# Varying an antibody Fv against a putative ester cyclase

The site on this target, a putative ester cyclase from the Terrabacteria group, poses a problem of mixed chemistry. It consists largely of loops, where nonpolar side chains lie among exposed backbone groups and charges of both signs. A binder has to cover this surface while compensating the polar groups for the water they lose.

The target sequence: MSEELKAAAARMPTEVFNQGRLEVIDEVVHPDFVDHGTPWEGISNDREGLKAMVGAIRRAFPDLENTVNHVVAEGDLVAQHVTTRGTMLGELAGMPPTGKQATWDAMHLVRFRDGQIAEHWVVVDQLGMFQQLGFVQMSGQPQPA

The starting design: VH: QVQLQESGPGLVKPSETLSLTCTVSGFNITKFALHWVRQAPGKGLEWLGVIALFGTTFYNTPFTSRLTISVDTSKNQFSLKLSSVTAADTAVYYCARYHEFLEEHWGQGTLVTVSS VL: EIVLTQSPDFQSVTPKEKVTITCRASQSVSDELHWYQQKPDQSPKLLIKHASELESGIPSRFSGSGSGTDFTLTINSLEAEDAATYYCQQSGGEDWTFGQGTKLEIK

Here is the predicted structure of the unmutated complex.
């Protein structure tokens, strides 16, 4: 049971994100799915919103590669520690591509219902990602006005 | 609801600084990329730059030494300053809200003439 | 800098005809190519985003296709209100650029 849930959860970072197989969302994600993460303004918190988010991330990082480092399960919950690498070669959130590479970590938590992912929470090292992409400066240098 | 409106002087002398403000309503200014685009009379569209999340700015390369885009969230405004203007900077200036998942909105545009 | 070259620069067209406007990018922009319509004395209006995604509220007679460097805007059965200048715009480069424009007039 828990090994089946871990295998199903791992299809998101690998098959969906790494390979762009959006049809897998219809297989592993529950029709009543709710994303408790913080999606971008205007994106819905359901399965269609998830597909839109995956599309946007893959457009910005066409070479995106997730590595699943650790997976733990308890009851109907699965947590995944994922490291992502990508080069920003496309637009992201209305910002031009920077051509820079970034590597960042995230913790994903999902709850299963009827063998499918029904809920999702995430914490992402967004500051580390944005610093590597050149959106945030750490050294106290003045930003261009 | 969503509205953007450009304002500022319609006439600017050569070598001075062109300064425009875009006043927005109907959305949270901090959640969107906010752009300036211009169009010289009878010519095509030219992207000037963007101020995005966290106040990060990206300027079209020819303008990097003259252009400043800034935001004042307390006034729901973002601004453009273009220094050392010449007649080539005469154009209609547009502000625009871009978001990957929401409808794009533009201001009505304001003509700025650079003339002695 | 990514240069967008539209064709034709100008076209006089008859209502109800099919119209095709092309946009060629000097470098690949993947699907980060968008189409705008601009009528005289008006702000630009987004028609198509990401090469082929029709913007909300835009009539279905408008469609877009292409990827990489070659893109097409198609108007199936032109209407008189479609007389305007059309621009492609790319967001795949560090500097965003517009094509030079294609002016459509009604015969």
């Amino acid at each position: 049971m828990s090994e089946e849930l871990k295998a199903a959860a791992a299809r998101m970072p690998t098959e969906v994100f790494n390979q762009g197989r959006l049809e897998v969302i219809d297989e592993v994600v529950h029709p009543d799915f709710v994303d408790h993460g913080t999606p971008w303004e205007g994106i819905s918190n359901d399965r269609e919103g998830l597909k839109a988010m995956v599309g946007a991330i893959r457009r910005a990082f066409p070479d995106l590669e997730n590595t699943v480092n650790h997976v733990v399960a308890e009851g109907d919950l699965v947590a995944q520690h994922v490291t992502t690498r990508g080069t920003m070669l496309g637009e992201l959130a209305g910002m031009p591509p920077t051509g820079k590479q970034a590597t960042w970590d995230a913790m994903h938590l999902v709850r299963f219902r009827d063998g499918q992912i029904a809920e999702h929470w995430v914490v992402v090292d967004q500051l580390g990602m944005f610093q590597q992409l050149g959106f945030v400066q750490m050294s106290g240098q003045p930003q261009p006005a | 609801q969503v509205q953007l409106q450009e304002s500022g002087p319609g006439l600017v002398k050569p070598s001075e600084t062109l300064s425009l403000t875009c006043t927005v309503s109907g959305f949270n200014i901090t959640k969107f990329a906010l752009h300036w685009v211009r169009q010289a009379p009878g010519k095509g569209l030219e992207w000037l730059g963007v101020i995005a999340l966290f106040g990060t700015t990206f300027y079209n390369t020819p303008f990097t030494s003259r252009l400043t885009i800034s935001v004042d969230t307390s006034k729901n405004q973002f601004s453009l300053k273009l220094s050392s203007v010449t007649a080539a900077d005469t154009a209609v200036y547009y502000c625009a809200r871009y978001h990957e998942f929401l409808e794009e909105h533009w201001g009505q545009g304001t003509l700025v003439t650079v003339s002695s | 800098e990514i240069v967008l070259t539209q064709s034709p620069d100008f076209q006089s067209v008859t209502p109800k005809e099919k119209v095709t406007i092309t946009c060629r990018a000097s470098q690949s922009v993947s699907d980060e190519l968008h189409w705008y319509q601009q009528k005289p004395d008006q702000s630009p209006k987004l028609l198509i985003k990401h090469a082929s995604e029709l913007e909300s509220g835009i009539p279905s007679r408008f469609s877009g296709s292409g990827s990489g460097t070659d893109f097409t805007l198609t108007i199936n059965s032109l209407e008189a209100e479609d007389a305007a200048t059309y621009y492609c715009q790319q967001s795949g480069g560090e500097d965003w650029t517009f094509g030079q424009g294609t002016k459509l007039e009604i015969k």

All structures and binding effects described here come from computation, not experiment. Binder residues carry HC or LC for the heavy or light chain, and unprefixed residues belong to the target. Numbering is sequential along each chain.

## HC A33H, HC L102H and LC W96S

HC Ala33 in CDR-H1 rests on the target's Gly94, HC Leu102 in CDR-H3 on Glu41 and Gly42, and LC Trp96 in CDR-L3 on Glu91, Gly94 and Pro96. Judge this triple mutant: does predicted binding drop?

Yes, it drops sharply, and the starting design stays. The complex cannot be modelled reliably, so no contacts explain the loss. Crowding near Gly94 and removal of the tryptophan ring are both possible causes.

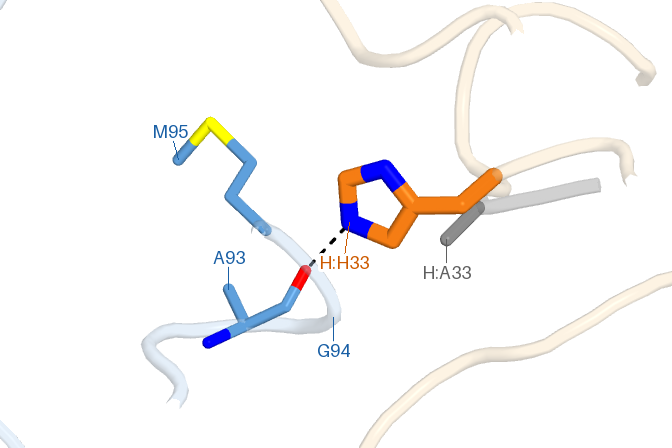
HC A33H beside Ala93, Gly94 and Met95, with the old side chain gray, the new one orange and target residues blue. In every panel, a dashed line is a polar contact in that particular model; the description keeps to bonds found in a majority of the models.

## HC V50I, LC G92I and LC G93M

HC Val50 in CDR-H2 lies against Pro96, while the two CDR-L3 glycines only brush the target around Pro97. Is enlarging all three likely to harm binding?

Yes, it is likely harmful, and the mutant is dropped. HC Ile50 still meets Pro96 and LC Met93 reaches Gly99, but HC Trp47 leaves Pro96 and LC Ser91 loses its hydrogen bond to Glu91. The added bulk may displace these neighbours.

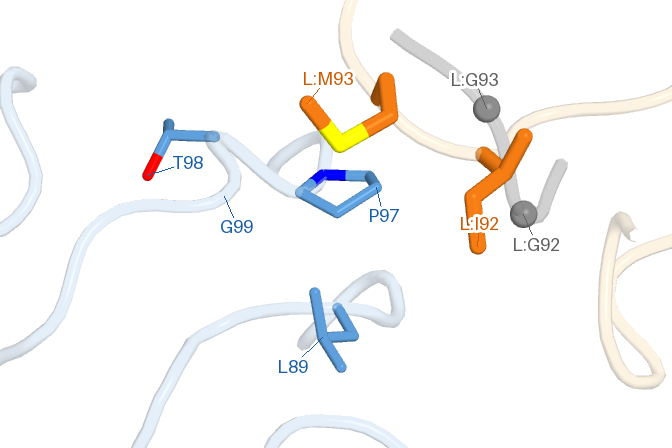
LC G93M and LC G92I near Leu89, Pro97 and Gly99.

## HC F58W, HC H99Y and HC F101S

HC Phe58 in CDR-H2 covers Met95, Pro96, Thr98 and Phe135. In CDR-H3, HC His99 hydrogen-bonds to the Glu41 backbone, and HC Phe101 nestles among Trp40, Gly42, Ile43, Ala52 and Ala56. Is modelled binding lower or higher after these mutations?

Lower, so none is kept. HC Trp58 retains only Pro96 and Thr98, HC Tyr99 shifts to Trp40 and Ala93, and HC Ser101 scarcely reaches the target. Lost nonpolar coverage is a likely cause.

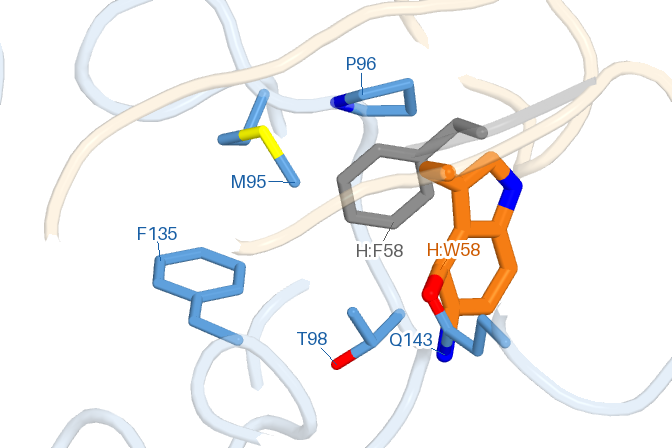
HC F58W with Met95, Pro96, Thr98 and Phe135.

## HC F58L and LC G93W

Leucine replaces the HC Phe58 ring that spans Met95, Pro96, Thr98 and Phe135, and tryptophan replaces LC Gly93 at the fringe of Pro96 and Pro97. Judge this pair: does computed binding drop?

Yes, it drops, and the pair is discarded. HC Leu58 misses Thr98 and Phe135, LC Trp93 adds no firm contact, and LC Asp31 loses its salt bridge to Arg59. Phenylalanine may fit this patch better than either leucine or tryptophan.

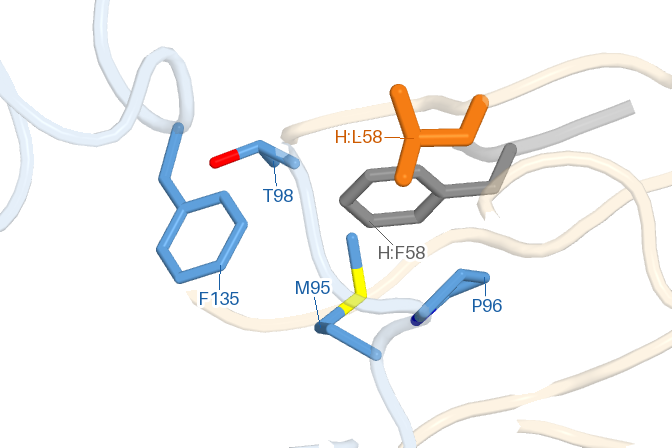
HC F58L with Met95, Pro96, Thr98 and Phe135.

## HC F101T, LC E94H and LC W96T

HC Phe101 occupies the patch around Trp40 and Ile43. In CDR-L3, LC Glu94 skims Pro96 through Gly99, and LC Trp96 presses on Glu91, Gly94 and Pro96. Are these polar replacements likely to harm binding?

Yes, they are likely very harmful, and none is retained. HC Thr101 and LC His94 hydrogen-bond to the backbones of Gly42 and Pro97, respectively, but LC Thr96 has no lasting contact. The new bonds probably cannot repay the loss of two aromatic surfaces.

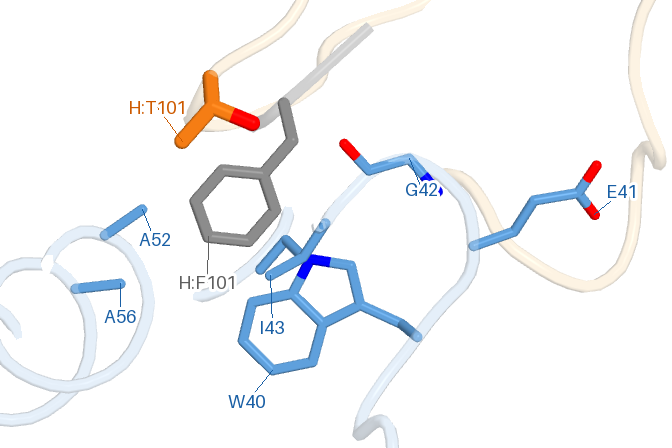
HC F101T among Trp40, Gly42, Ile43, Ala52 and Ala56.

## LC S91T and LC G93R

In CDR-L3, LC Ser91 sits against Glu91 and hydrogen-bonds to it, while LC Gly93 grazes Pro96 and Pro97. Is predicted binding lower or higher with threonine and arginine here?

Lower, leaving the start as the best design so far. LC Thr91 keeps the bond but not the close fit, and LC Arg93 only grazes Pro97. LC Asp31 and LC Glu32 both lose their hold on Arg59, suggesting that the larger residues disturb neighbouring CDR-L1.

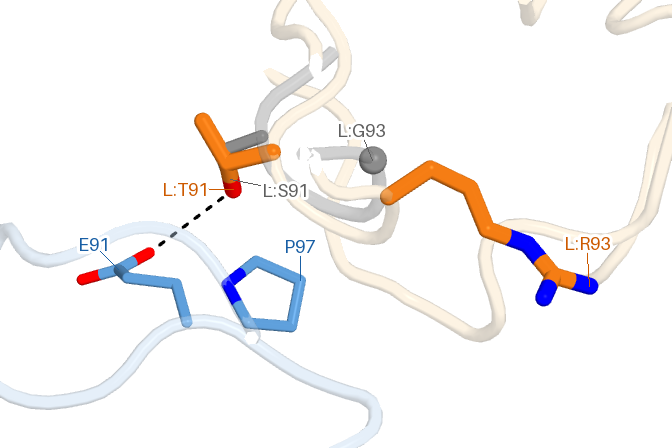
LC S91T and LC G93R beside Glu91 and Pro97.

## HC N28S, HC H99D and HC L102Y

HC Asn28 in CDR-H1 has no stable contact, HC His99 bonds to the Glu41 backbone, and HC Leu102 leans on Glu41 and Gly42. Judge this mutant: does modelled binding drop?

No, it climbs, and all three mutations carry forward. HC Tyr102 keeps the packing and hydrogen-bonds to the backbones of Glu41 and Gly42. HC Ser28 stays clear and HC Asp99 hardly touches the target, but HC Glu100 gains a bond to the Ala93 backbone. These backbone bonds may explain the gain, though no single mutation can be credited.

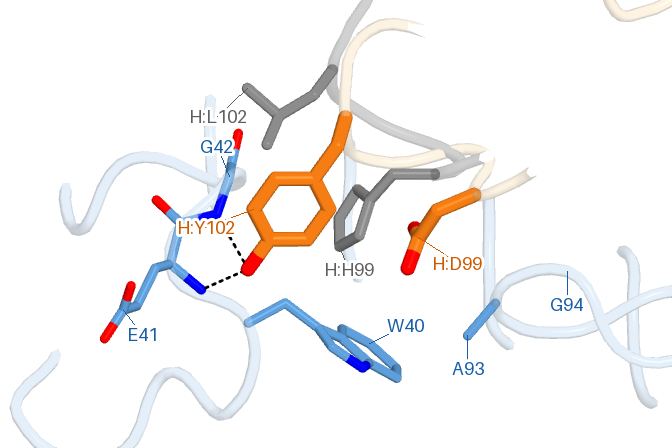
HC L102Y and HC H99D near Glu41, Gly42 and Ala93.

## HC A52G, HC T56I and HC F101L

In CDR-H2, HC Ala52 touches Met95 and HC Thr56 bonds to the Phe135 backbone. HC Phe101 now contacts Trp40, Ile43, Ala56 and Ala93. Are these mutations likely to harm binding?

No, they are likely neutral, and the best design so far is unchanged. HC Gly52 nearly leaves Met95, which HC Phe58 picks up, and HC Ile56 meets Phe135 without the bond. HC Leu101 covers Trp40, Ile43, Ala52 and Ala56, suggesting that nonpolar bulk can serve here without a ring.

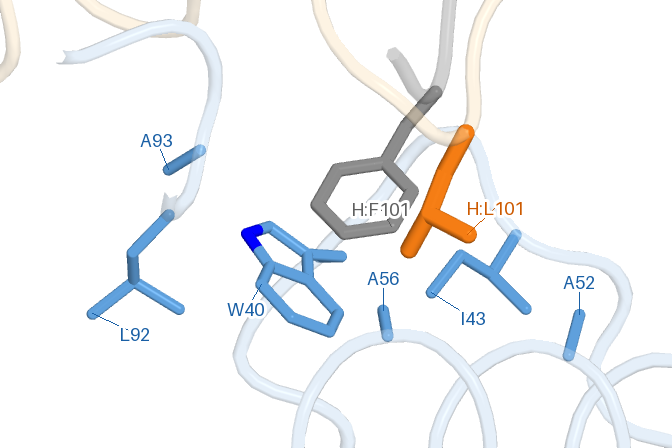
HC F101L among Trp40, Ile43, Ala52 and Ala56.

## HC F101Y, LC D31N and LC G92S

HC Phe101 lies on Trp40, Ile43, Ala56 and Ala93, LC Asp31 in CDR-L1 meets Arg59, and LC Gly92 skims Leu89 and Pro97. Is expected binding lower or higher after these mutations?

Much lower, so they are set aside. HC Tyr101 keeps all but Ala93, LC Asn31 withdraws from Arg59, and LC Ser92 stays peripheral. Such modest shifts hardly explain so large a loss. Burying a hydroxyl or removing a charge near Arg59 might contribute.

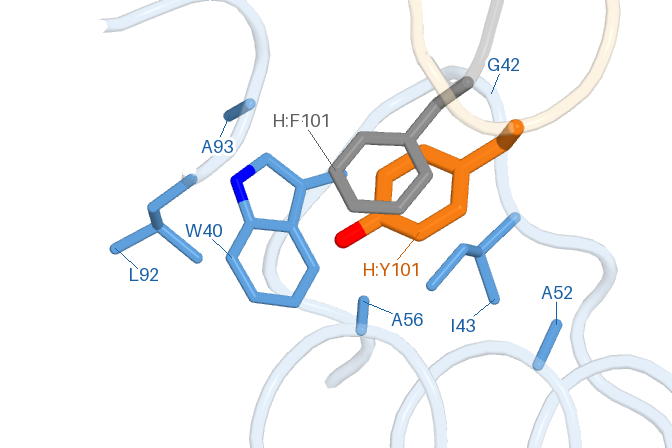
HC F101Y among Trp40, Ile43, Ala56 and Ala93.

## HC F54W and HC E100Q

HC Phe54 in CDR-H2 touches Phe130 and Val136. HC Glu100 in CDR-H3 pairs with Arg59 and bonds to the Ala93 backbone, but lies near the like charge of Glu91. Judge this double mutant: does predicted binding drop?

No, it holds about steady, and neither mutation is adopted. HC Trp54 covers Phe130 and Phe135, while HC Gln100 makes only glancing contacts. Relief from repulsion may offset the lost bonds.

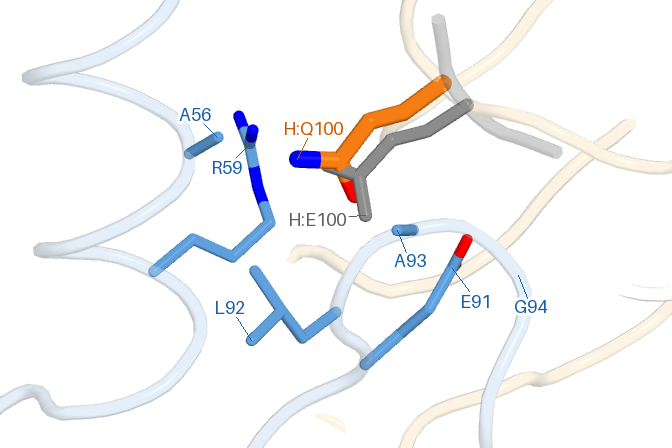
HC E100Q near Arg59, Glu91 and Ala93.

## HC F101G and LC E94Y

Glycine removes the HC Phe101 ring from Trp40, Ile43, Ala56 and Ala93, and tyrosine replaces LC Glu94, which skims Pro96 through Gly99. Is this likely to harm binding?

Yes, it is likely very harmful, and the mutant is dropped. HC Gly101 merely brushes Gly42, and LC Tyr94 gains no firm contact. Uncovering the nonpolar patch probably matters, and glycine may also loosen CDR-H3.

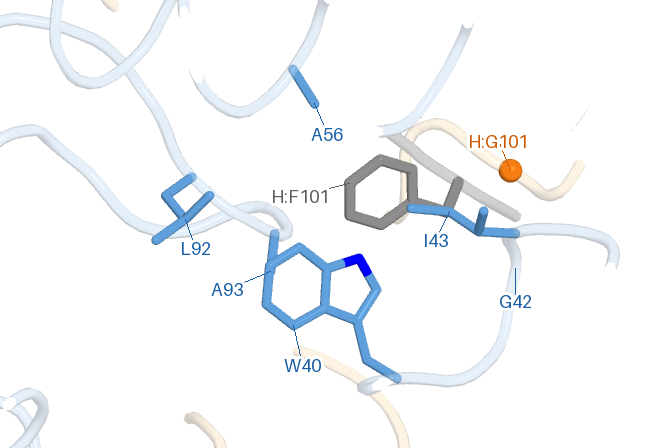
HC F101G among Trp40, Gly42, Ile43 and Ala56.

## LC E94W and LC W96V

LC Glu94 lies loosely along Pro96 through Gly99, whereas LC Trp96 sits firmly on Glu91, Gly94 and Pro96. Is computed binding lower or higher with tryptophan at the first position and valine at the second?

Lower, so neither is kept. LC Trp94 only grazes the prolines, and LC Val96 makes no stable contact. HC His35 also loses its bond to the Gly94 backbone, and HC Trp47 leaves Pro96. A nearby tryptophan apparently cannot substitute for the original.

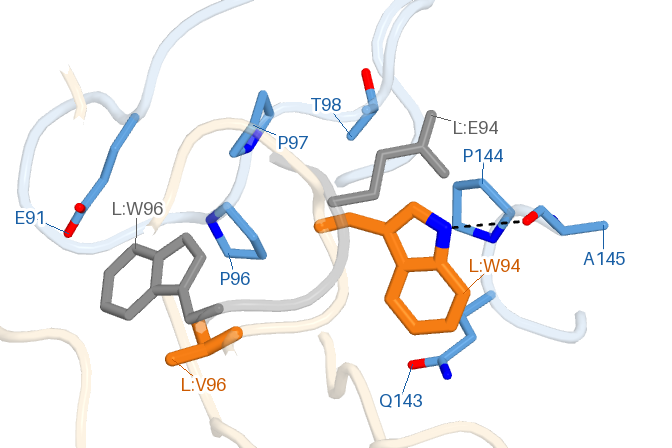
LC W96V and LC E94W near Glu91, Pro96 and Pro97.

## HC A52N and HC Y102L

HC Ala52 touches Met95, and HC Tyr102, which here returns to leucine, bonds to the backbones of Glu41 and Gly42. Judge this mutant: does predicted binding drop?

No, it climbs, and both mutations carry forward. HC Asn52 keeps Met95 and hydrogen-bonds to the backbone of Phe135, which HC Phe54 now also touches. HC Leu102 retains the packing without the bonds. A firmer hold on Phe135 is a plausible reason, and the tyrosine's bonds appear dispensable in this setting.

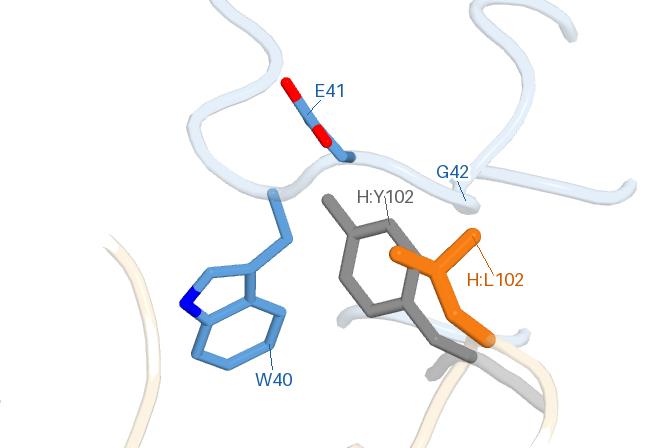
HC Y102L beside Trp40, Glu41 and Gly42.

## HC Y98R and LC G92A

HC Tyr98 in CDR-H3 hydrogen-bonds to Glu91 and rests against it and Gly94. LC Gly92 skims Leu89 and Pro97. Are arginine and alanine here likely to harm binding?

No, they are likely beneficial, and both are kept. HC Arg98 forms a salt bridge with Glu91 and still touches Gly94, while LC Ala92 remains peripheral. LC Trp96 gains Met95, although HC Glu100 loses its bridge to Arg59. Positive charge probably suits Glu91, which has acidic binder residues nearby, but the arginine is not tested alone.

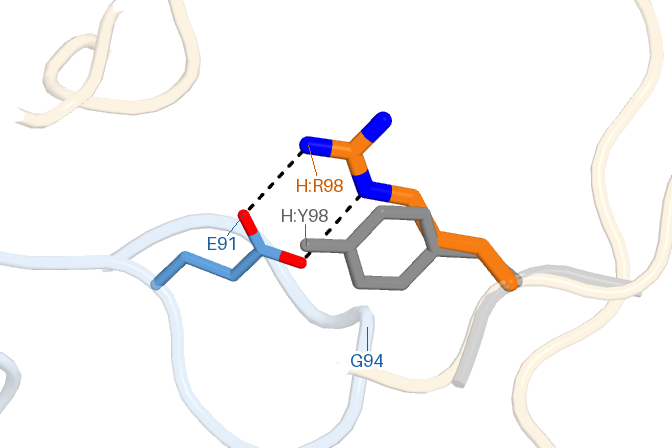
HC Y98R beside Glu91 and Gly94.

## HC F32G and LC H50Q

HC Phe32 in CDR-H1 scarcely reaches Glu41, and LC His50 in CDR-L2 lies against Arg59. Is modelled binding lower or higher after these mutations?

Much lower, and the mutant is discarded. LC Gln50 keeps Arg59 and adds a hydrogen bond to it, while HC Gly32 grazes Ala93. However, HC Arg98 and LC Trp96 both lose Gly94. The phenylalanine may brace the binding loops from within, despite hardly touching the target.

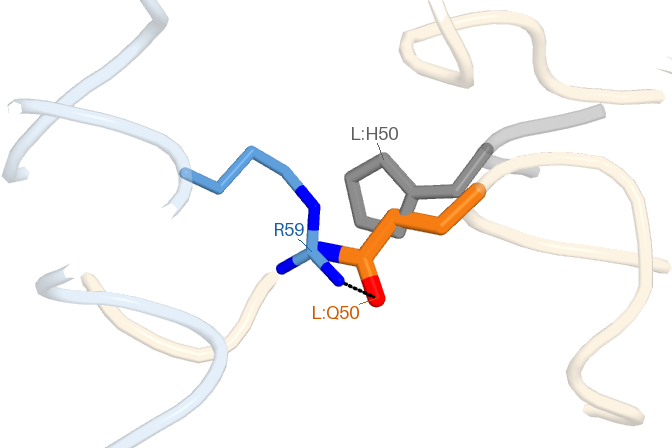
LC H50Q beside Arg59.

## LC D31E and LC E32V

In CDR-L1, LC Asp31 forms a salt bridge with Arg59. LC Glu32 touches Arg59 and Gly90 and bonds to the backbone of Glu91, despite their like charges. Judge this mutant: does expected binding drop?

Yes, it drops, and neither mutation is kept. LC Glu31 has no lasting contact, and LC Val32 only brushes Arg59 and Glu91. Arg59 gains bonds from HC Glu100 and LC His50, apparently too little compensation. Side-chain length may matter here as well as charge.

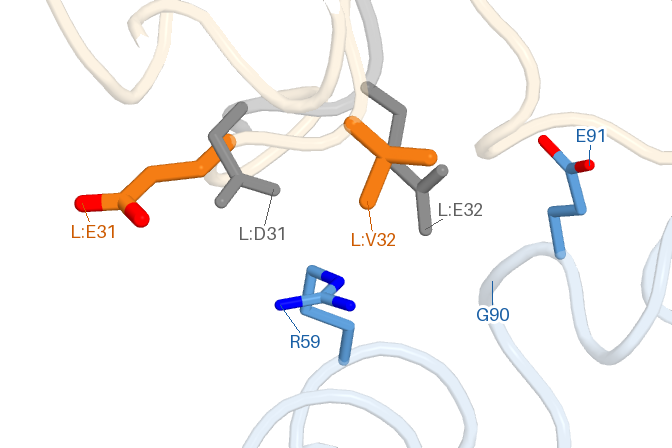
LC E32V and LC D31E near Arg59, Gly90 and Glu91.

## What this target wants from a binder

The best design overall carries HC N28S, HC A52N, HC Y98R, HC H99D and LC G92A. Its interface is confidently modelled, and its predicted binding is far better than that of the start.

Its sequence: VH: QVQLQESGPGLVKPSETLSLTCTVSGFSITKFALHWVRQAPGKGLEWLGVINLFGTTFYNTPFTSRLTISVDTSKNQFSLKLSSVTAADTAVYYCARRDEFLEEHWGQGTLVTVSS VL: EIVLTQSPDFQSVTPKEKVTITCRASQSVSDELHWYQQKPDQSPKLLIKHASELESGIPSRFSGSGSGTDFTLTINSLEAEDAATYYCQQSAGEDWTFGQGTKLEIK

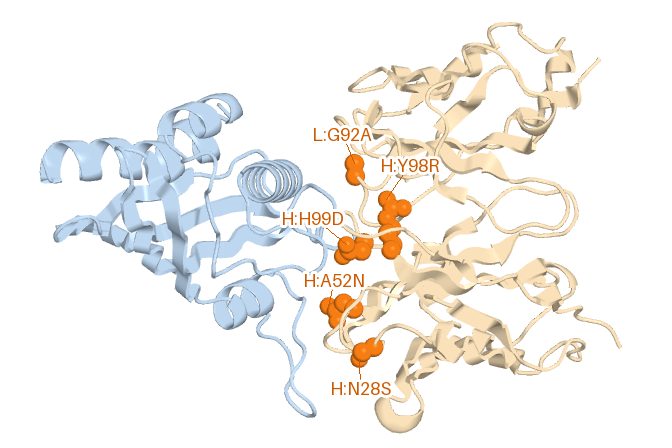
The whole final complex, with the target pale blue, the binder pale orange and side chains that differ from the start as orange spheres.

Because the mutations come in groups, preferences at single positions are inferences. The predictions favor phenylalanine, or perhaps leucine, at HC 101 against Trp40 and Ile43, tryptophan at LC 96 over Gly94 through Pro96, and phenylalanine at HC 58 beside Met95 and Thr98. HC 54 appears to accept phenylalanine or tryptophan, and HC 102 leucine or tyrosine.

Around these nonpolar contacts, they favor matched polar partners: arginine at HC 98 and serine at LC 91 for Glu91, asparagine at HC 52 for the Phe135 backbone, and LC Asp31 and LC Glu32 beside Arg59. They disfavor small or hydroxyl-bearing residues at HC 101, small residues at LC 96, bulk at LC 93 and possibly glycine at HC 32, even when the mutant gains a hydrogen bond.